Interviewer: The target is a ribosomal protein L7/L12 C-terminal domain-containing protein from Sphingorhabdus: MTGDGEFDWLSFALGLFAGVVLSWILNRRRKLQIEPVQPIEPRELHGDLKALVLLYRADGRKIEAIKLVREQLDCDLRTAKYLVEHVR

The starting binder is a nanobody, numbered sequentially rather than by an antibody scheme: QVQLQESGGGLVQAGGSLRLSCAASGYTEGISVMGWYRQAPGKEREFVAAINNTSIANYADSVKGRFTISRDNAKNTVYLQMNSLKPEDTAVYYCAALPTLGGSYTRYWGQGTQVTVSS

Predicted starting complex, target first:
């Protein structure tokens, strides 16, 4: 019958398209899940900000330290929390 | 909402000492950290020292071993003992207060007190 000897171009094209779409979706999901942390600068604490963050943390006031970092560096919560937790 | 009043500035010869005071008034329950900054003519304001509510202090490298910050929580007053003063320490010294989470929270600044260290 015709099916045995003929290549099914529609199924082949759908397979390639689906593969490309899936790859594109997975790549987007990987990019979204690996959302870049904001640029390193200013990702390191130094100067007075570092000193102040250490003092807030020593009092058990981590939330205040995070707020200060967010305001001074205009960065998101995740970045501010990381900086406060890793300051030395 | 918080008022800071500095005092104790003046003219002193190199090698000398001064003690600065900063009294806080107003809504002082909202203060978590108090400290000192300084600004020399033509320079940016720089951190000097700060102290938290449990009397843990931090210092700029340029003043470590020479300056001591302390705090009287009952009076909401912070002190800066400045020893072995150098001409490079000449600046306007500003008291600063930083809040706890419970309010609108930028730094509060005093008006400043002049410290001049002559050779």
């Amino acid at each position: 019958m015709t099916g045995d000897g003929e290549f099914d171009w529609l199924s082949f094209a759908l397979g390639l398209f689906a593969g490309v779409v899936l790859s594109w979706i997975l790549n987007r999901r990987r990019k979204l899940q690996i959302e870049p942390v904001q640029p390193i600068e200013p990702r390191e604490l130094h100067g007075d900000l570092k000193a102040l963050v250490l003092l807030y943390r020593a009092d058990g006031r981590k939330i205040e330290a995070i707020k200060l970092v967010r305001e001074q560096l205009d960065c998101d919560l995740r970045t501010a929390k990381y900086l406060v937790e890793h300051v030395r | 909402q918080v008022q800071l009043q500095e005092s104790g500035g003046g003219l002193v010869q190199a090698g000398g000492s001064l003690r600065l005071s900063c009294a806080a008034s107003g809504y002082t329950e909202g203060i978590s950290v108090m400290g000192w900054y300084r600004q020399a003519p033509g320079k940016e304001r720089e951190f000097v020292a700060a102290i938290n509510n449990t009397s843990i202090a931090n210092y700029a490298d340029s003043v470590k071993g020479r300056f001591t910050i302390s705090r009287d929580n009952a009076k909401n007053t912070v002190y800066l003992q400045m020893n072995s003063l150098k001409p490079e320490d000449t600046a306007v010294y500003y008291c600063a207060a930083l809040p706890t989470l419970g309010g609108s929270y930028t730094r509060y600044w005093g008006q400043g007190t002049q410290v001049t260290v002559s050779s």

How does it sit?

Designer: All structures and outcomes here are computed predictions, not lab measurements. It covers a largely helical patch. CDR1 lies against target Leu55 and Tyr56, CDR2 hydrogen-bonds to target Asp59, and CDR3 meets target Leu52, Arg61 and Leu68. Binder Tyr37 and Arg107 engage target Asp48.

Interviewer: Tyrosine in place of Leu98 and aspartate in place of Thr100: gain, loss or wash?

Designer: A predicted wash, so neither stays. Asp100 forms a salt bridge with target Arg61, while Tyr98 loses target Leu68, possibly cancelling any benefit.

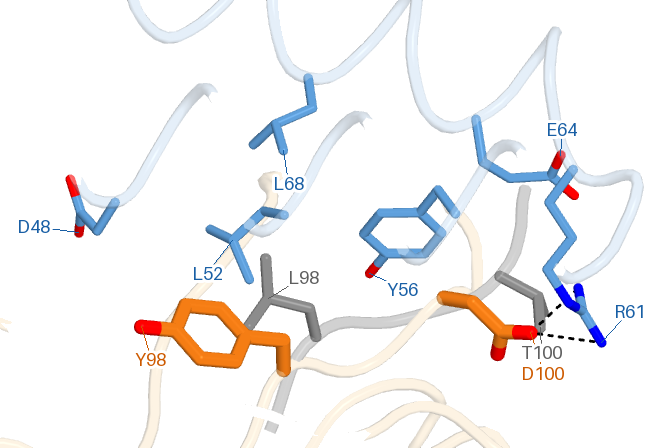
Binder Tyr98 and Asp100 (orange) replace leucine and threonine (gray), with target Leu52, Arg61 and Leu68 (blue). Dashes in these pictures mark polar contacts in a single prediction; the text goes by what most predictions agree on, which may be fewer bonds.

Interviewer: Is binding preserved with valine in place of Thr100?

Designer: Essentially preserved, the model suggests, and the start remains the current lead. The pose is too uncertain to interpret.

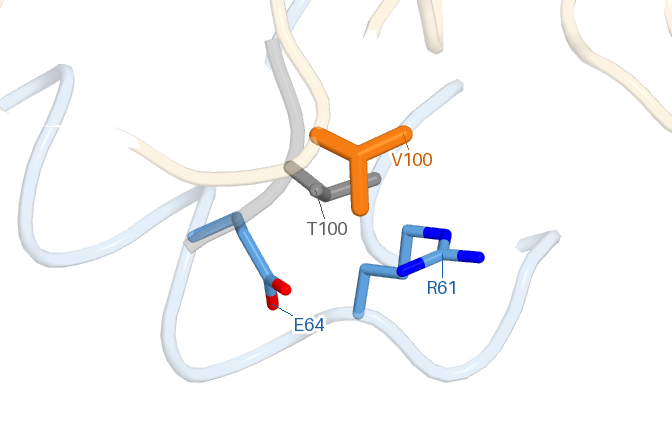
Valine in place of binder Thr100, with target Arg61 and Glu64.

Interviewer: Will the target be bound less tightly with arginine in place of Asn53 and phenylalanine in place of Leu98?

Designer: No, more tightly by prediction, and both carry forward. Arg53 keeps a backbone hydrogen bond to target Asp59, though it approaches the like-charged target Arg61. Phe98 keeps target Leu52 but loses Leu68. These contacts don't explain the gain.

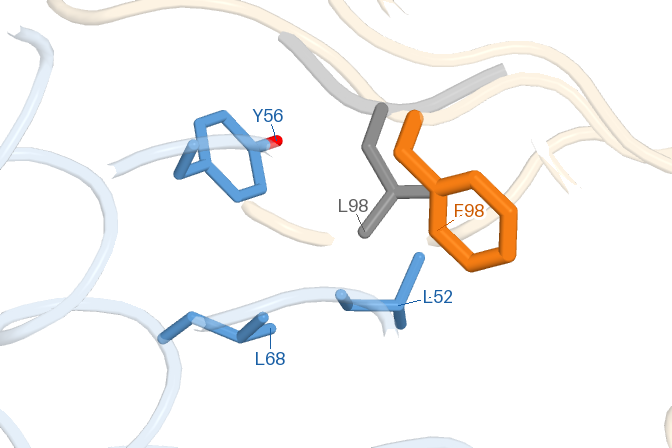
Phenylalanine in place of binder Leu98, with target Leu52, Tyr56 and Leu68.

Interviewer: Could alanine in place of Val33, leucine in place of Ala57 and proline in place of Tyr105 cost some grip?

Designer: Yes, the predicted grip loosens sharply, so they are dropped. No reliable pose emerges. Val33 and Tyr105 normally cover target leucines, and proline restricts the backbone, but any of the three could be responsible.

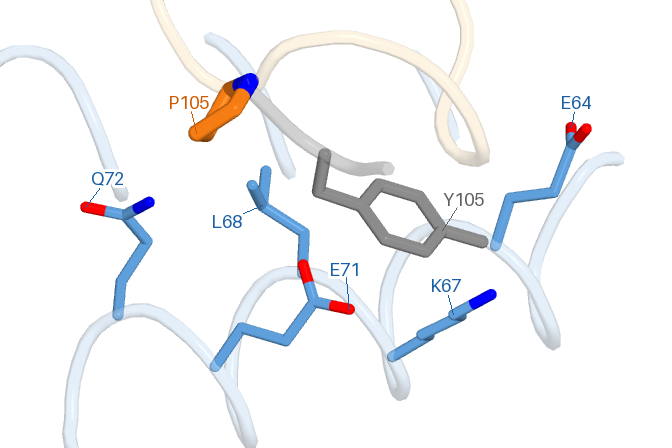
Proline in place of binder Tyr105, with target Lys67, Leu68 and Glu71.

Interviewer: Do aspartate in place of Ser32, leucine in place of Asn58 and valine in place of Thr100 reduce affinity?

Designer: No, they raise predicted affinity, and this mutant becomes the current lead. The pose shifts. Asp32 adds a hydrogen bond to target Tyr56 and a salt bridge to target Arg61, while Leu58 reaches target Leu54 besides Ala51 and Leu55. Either could help; Val100 only grazes the target.

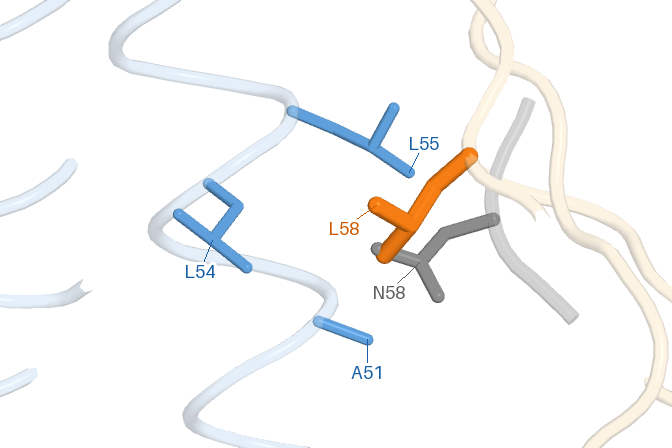
Leucine in place of binder Asn58, with target Ala51, Leu54 and Leu55.

Interviewer: Serine in place of both Gly30 and Asp32, with alanine in place of Leu58: gain, loss or wash?

Designer: A predicted loss, so the current lead stands. The pose shifts, Ser32 lacks aspartate's polar bonds, and Ala58 falls short of target Leu54, probably undoing the previous gain. Position 30 makes no lasting contact either way.

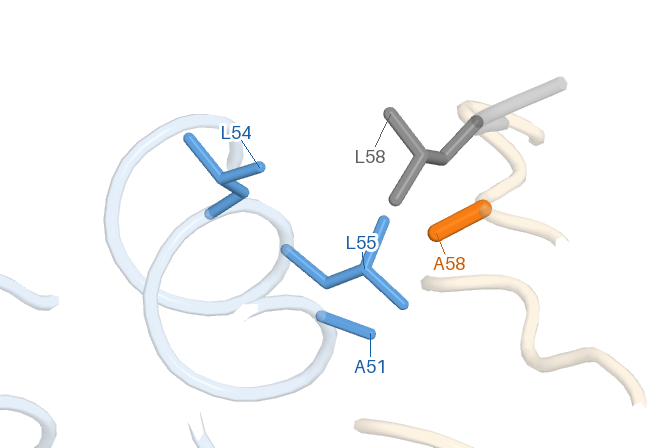
Alanine in place of binder Leu58, with target Ala51, Leu54 and Leu55.

Interviewer: Is binding preserved with alanine in place of Asp32 and leucine in place of Ala57?

Designer: No, predicted binding is greatly reduced, and neither stays. The pose is unreliable. Alanine cannot bridge to target Arg61, but Leu57 has now appeared in two steep losses and may share the blame.

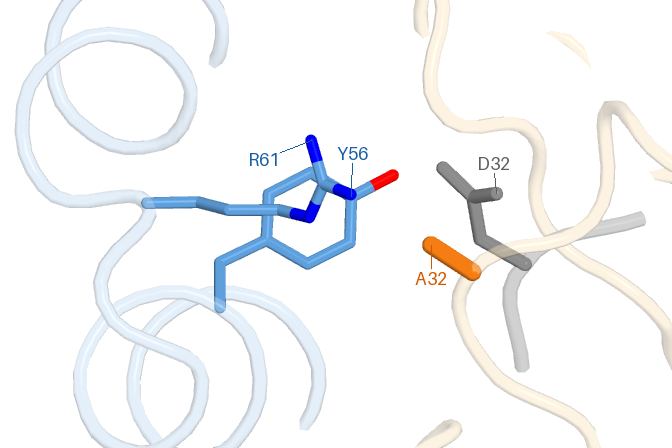
Alanine in place of binder Asp32, with target Tyr56 and Arg61.

Interviewer: Will the target be held less tightly with isoleucine in place of Leu58 and tyrosine in place of Phe98?

Designer: Yes, less tightly in the model, so both are dropped. Each touches the same target residues as before, leaving the loss unexplained. Altered branching or the added hydroxyl may fit less well.

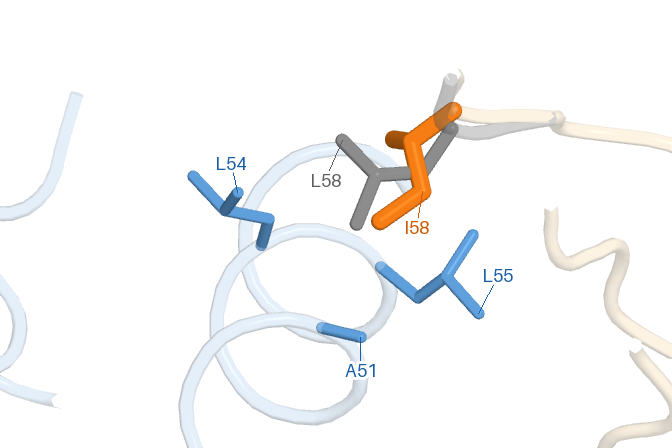
Isoleucine in place of binder Leu58, the old binder overlaid on the new pose, with target Ala51, Leu54 and Leu55.

Interviewer: Could threonine in place of Asp32, asparagine in place of Thr54 and lysine in place of Arg107 cost grip?

Designer: Yes, the modelled grip loosens, and the current lead stands. Asn54 and Lys107 preserve their predecessors' contacts. Thr32 still hydrogen-bonds to target Tyr56 but loses the packing there and the bridge to target Arg61, a likely cause.

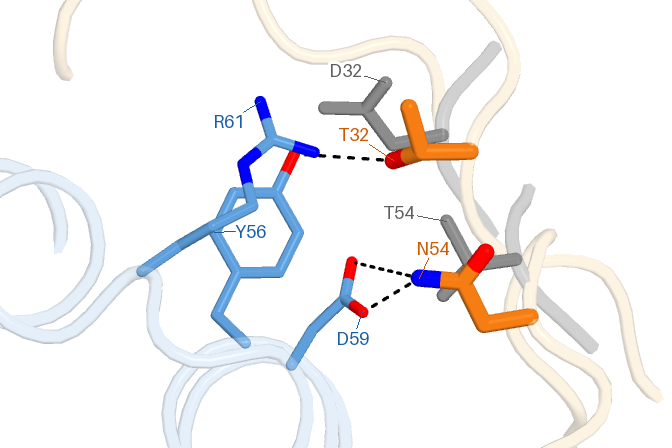
Binder Thr32 and Asn54 replace aspartate and threonine, with target Tyr56, Asp59 and Arg61.

Interviewer: Does threonine in place of Ile56 reduce affinity?

Designer: Yes, computed affinity falls, so isoleucine stays. It rests against target Ala58 and Asp59, which the smaller, more polar threonine merely brushes. Nonpolar bulk seems useful here.

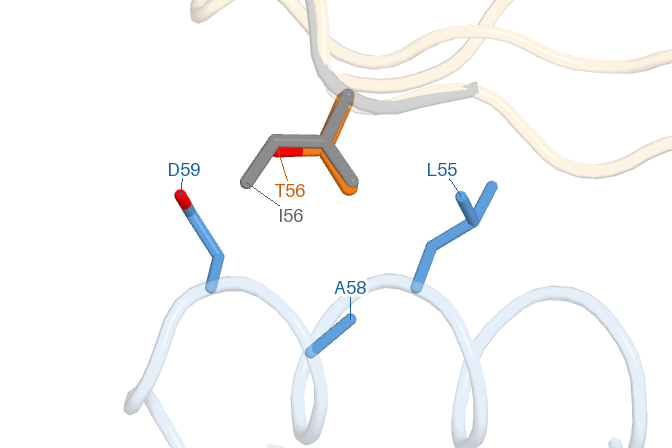
Threonine in place of binder Ile56, the old binder overlaid on the new pose, with target Leu55, Ala58 and Asp59.

Interviewer: Lysine in place of Arg107, alone: gain, loss or wash?

Designer: A predicted wash, leaving the current lead unchanged. Either positive side chain pairs with target Asp48, suggesting that lysine's companion edits caused the earlier loss.

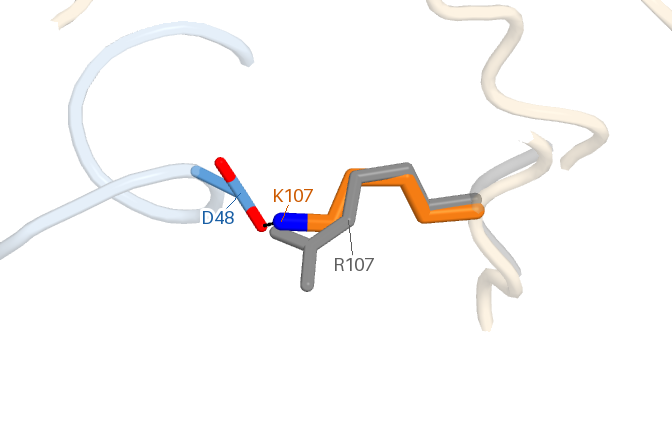
Lysine in place of binder Arg107, with target Asp48.

Interviewer: Is binding preserved with arginine in place of Leu101?

Designer: Preserved and improved, by prediction, so it carries forward. Neither residue consistently touches the target. Binder Tyr105 gains contact with target Leu49, so the effect may be indirect.

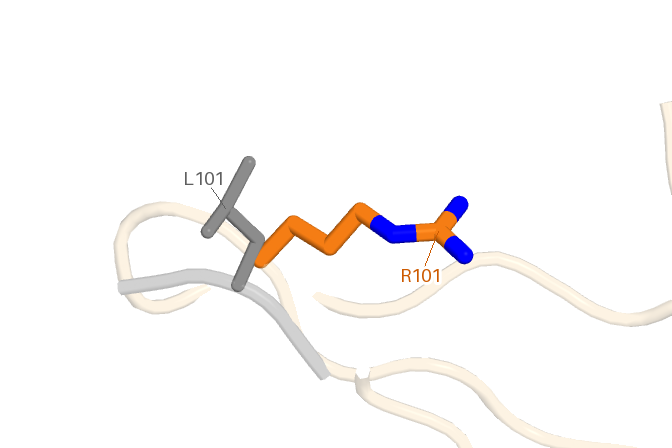
Arginine in place of binder Leu101, with no target residue close enough to draw.

Interviewer: Will binding be less tight with threonine in place of Asn52, arginine in place of Thr54 and lysine in place of Arg107?

Designer: No, tighter in the model, and all three join the current lead. Thr52 keeps the hydrogen bond to target Asp59 and adds packing there and on target Leu55. Arg54 makes a salt bridge to Asp59 where threonine offered a hydrogen bond. Binder Gly103 also gains a backbone hydrogen bond to target Gln72. Lys107 alone changes little, so the CDR2 pair probably matters more.

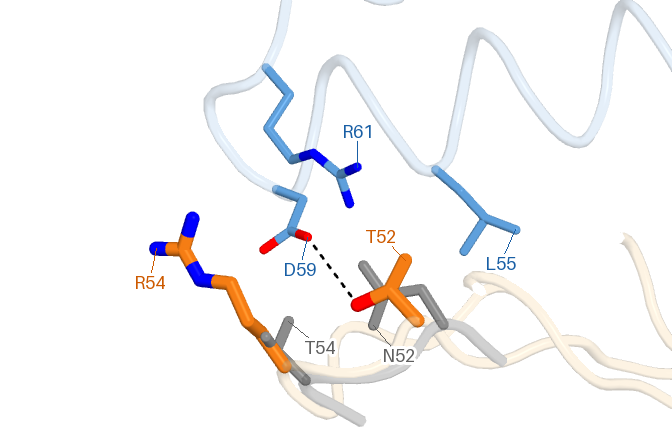
Binder Thr52 and Arg54 replace asparagine and threonine, with target Leu55, Asp59 and Arg61.

Interviewer: Could asparagine in place of Leu58 and leucine in place of Phe98 cost grip?

Designer: Yes, the predicted grip loosens, so neither reversion stays. Asn58 hydrogen-bonds to the backbone of target Ala51 but loses target Leu54. Leu98 trades target Asp48 and Leu52 for Tyr56. Poorer coverage of those leucines may be why.

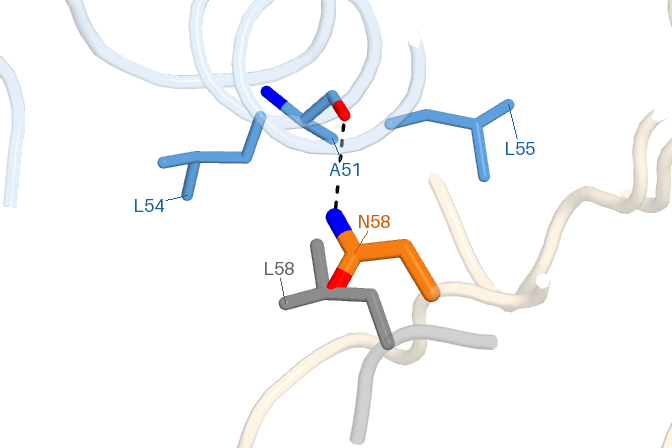
Asparagine in place of binder Leu58, with target Ala51, Leu54 and Leu55.

Interviewer: Does arginine in place of Thr52 reduce affinity?

Designer: Yes, expected affinity drops, and threonine stays. Arg52 pairs with target Asp59 but sits near the positive target Arg61, while binder Asp32 and Arg54 lose their salt bridges. One new bridge apparently costs two.

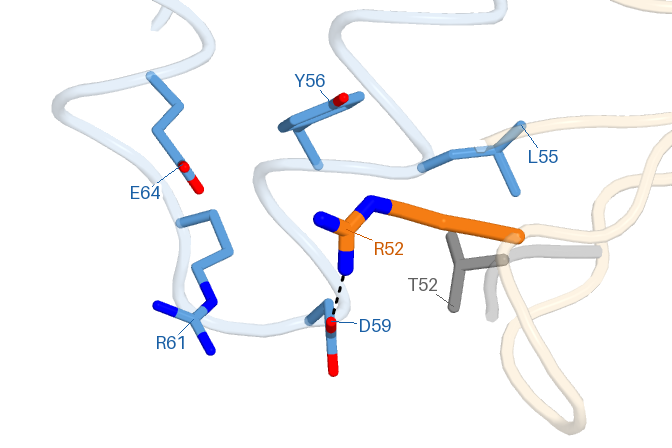
Arginine in place of binder Thr52, with target Leu55, Tyr56, Asp59 and Arg61.

Interviewer: Serine in place of Asp32, asparagine in place of Thr52 and leucine in place of Phe98: gain, loss or wash?

Designer: A large predicted loss, so none stays. Ser32 loses target Arg61 and scarcely reaches Tyr56. Asn52 keeps its hydrogen bond without threonine's packing, while Leu98 retains the same partners. The losses plausibly add up.

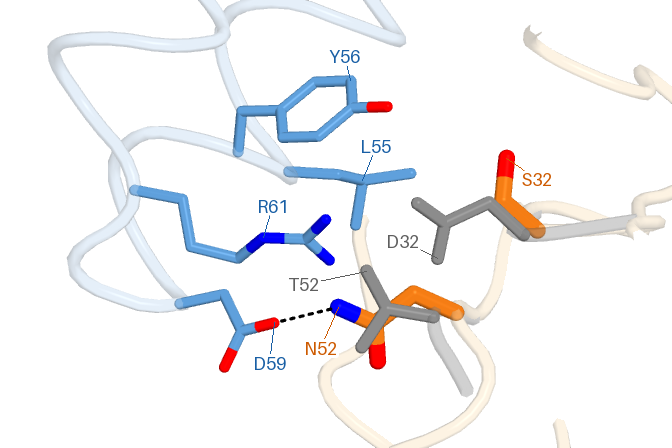
Binder Asn52 and Ser32 replace threonine and aspartate, with target Leu55, Tyr56, Asp59 and Arg61.

Interviewer: Is binding preserved with isoleucine in place of Asp32 and tyrosine in place of Phe98?

Designer: No, modelled binding falls steeply, and both are dropped. Ile32 touches target Tyr56 and Arg61 but cannot make aspartate's polar bonds. Tyr98 adds a hydrogen bond to target Asp48, yet could itself contribute to the loss.

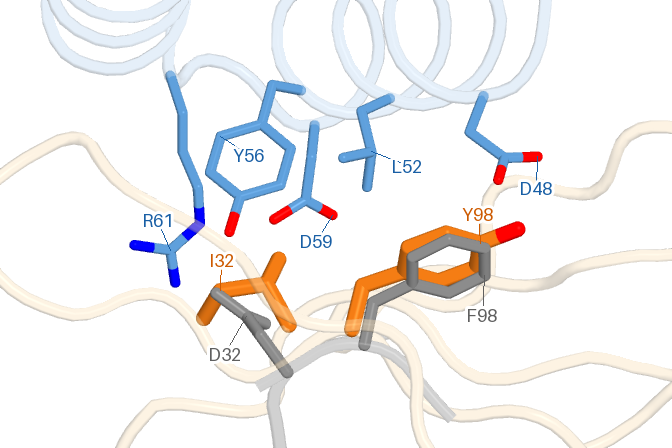
Binder Ile32 and Tyr98 replace aspartate and phenylalanine, with target Asp48, Leu52, Tyr56 and Arg61.

Interviewer: Will the target be bound less tightly with isoleucine in place of Pro99?

Designer: No, more tightly by prediction, making this mutant the current lead. Neither residue holds a stable contact, but binder Val100 now meets target Leu68. Removing proline's constraint may let the loop settle.

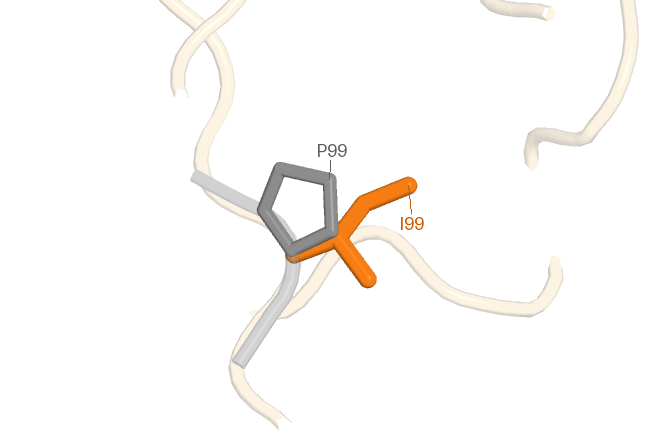
Isoleucine in place of binder Pro99, with no target residue close enough to draw.

Interviewer: Which design is best overall?

Designer: That mutant, with a confidently modelled interface and far better predicted binding than the start: QVQLQESGGGLVQAGGSLRLSCAASGYTEGIDVMGWYRQAPGKEREFVAAITRRSIALYADSVKGRFTISRDNAKNTVYLQMNSLKPEDTAVYYCAAFIVRGGSYTKYWGQGTQVTVSS

It carries Asp32, Thr52, Arg53, Arg54, Leu58, Phe98, Ile99, Val100, Arg101 and Lys107.

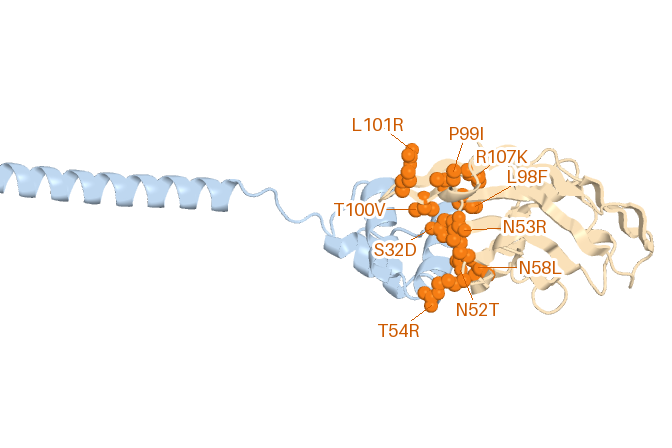
The final complex, target pale blue and binder pale orange, with side chains that differ from the start as orange spheres.

Interviewer: What does this target want from a binder?

Designer: The predictions favor nonpolar packing bordered by matched charges. On the binder, that means aspartate at 32 for target Tyr56 and Arg61, compact threonine at 52 and arginine at 54 for target Asp59, and lysine or arginine at 107 for target Asp48. Between them, binder Val33, Ile56, Leu58, Phe98, Val100 and Tyr105 cover the leucine-rich helices. Binder Ile99 and Arg101 appear to help indirectly.

They disfavor arginine at 52 and threonine at 56. Mutants that replace binder Asp32 or Leu58, or introduce Leu57, also fare worse, as does the one carrying Ala33 and Pro105, though those edits always come in combination, so individual blame is uncertain.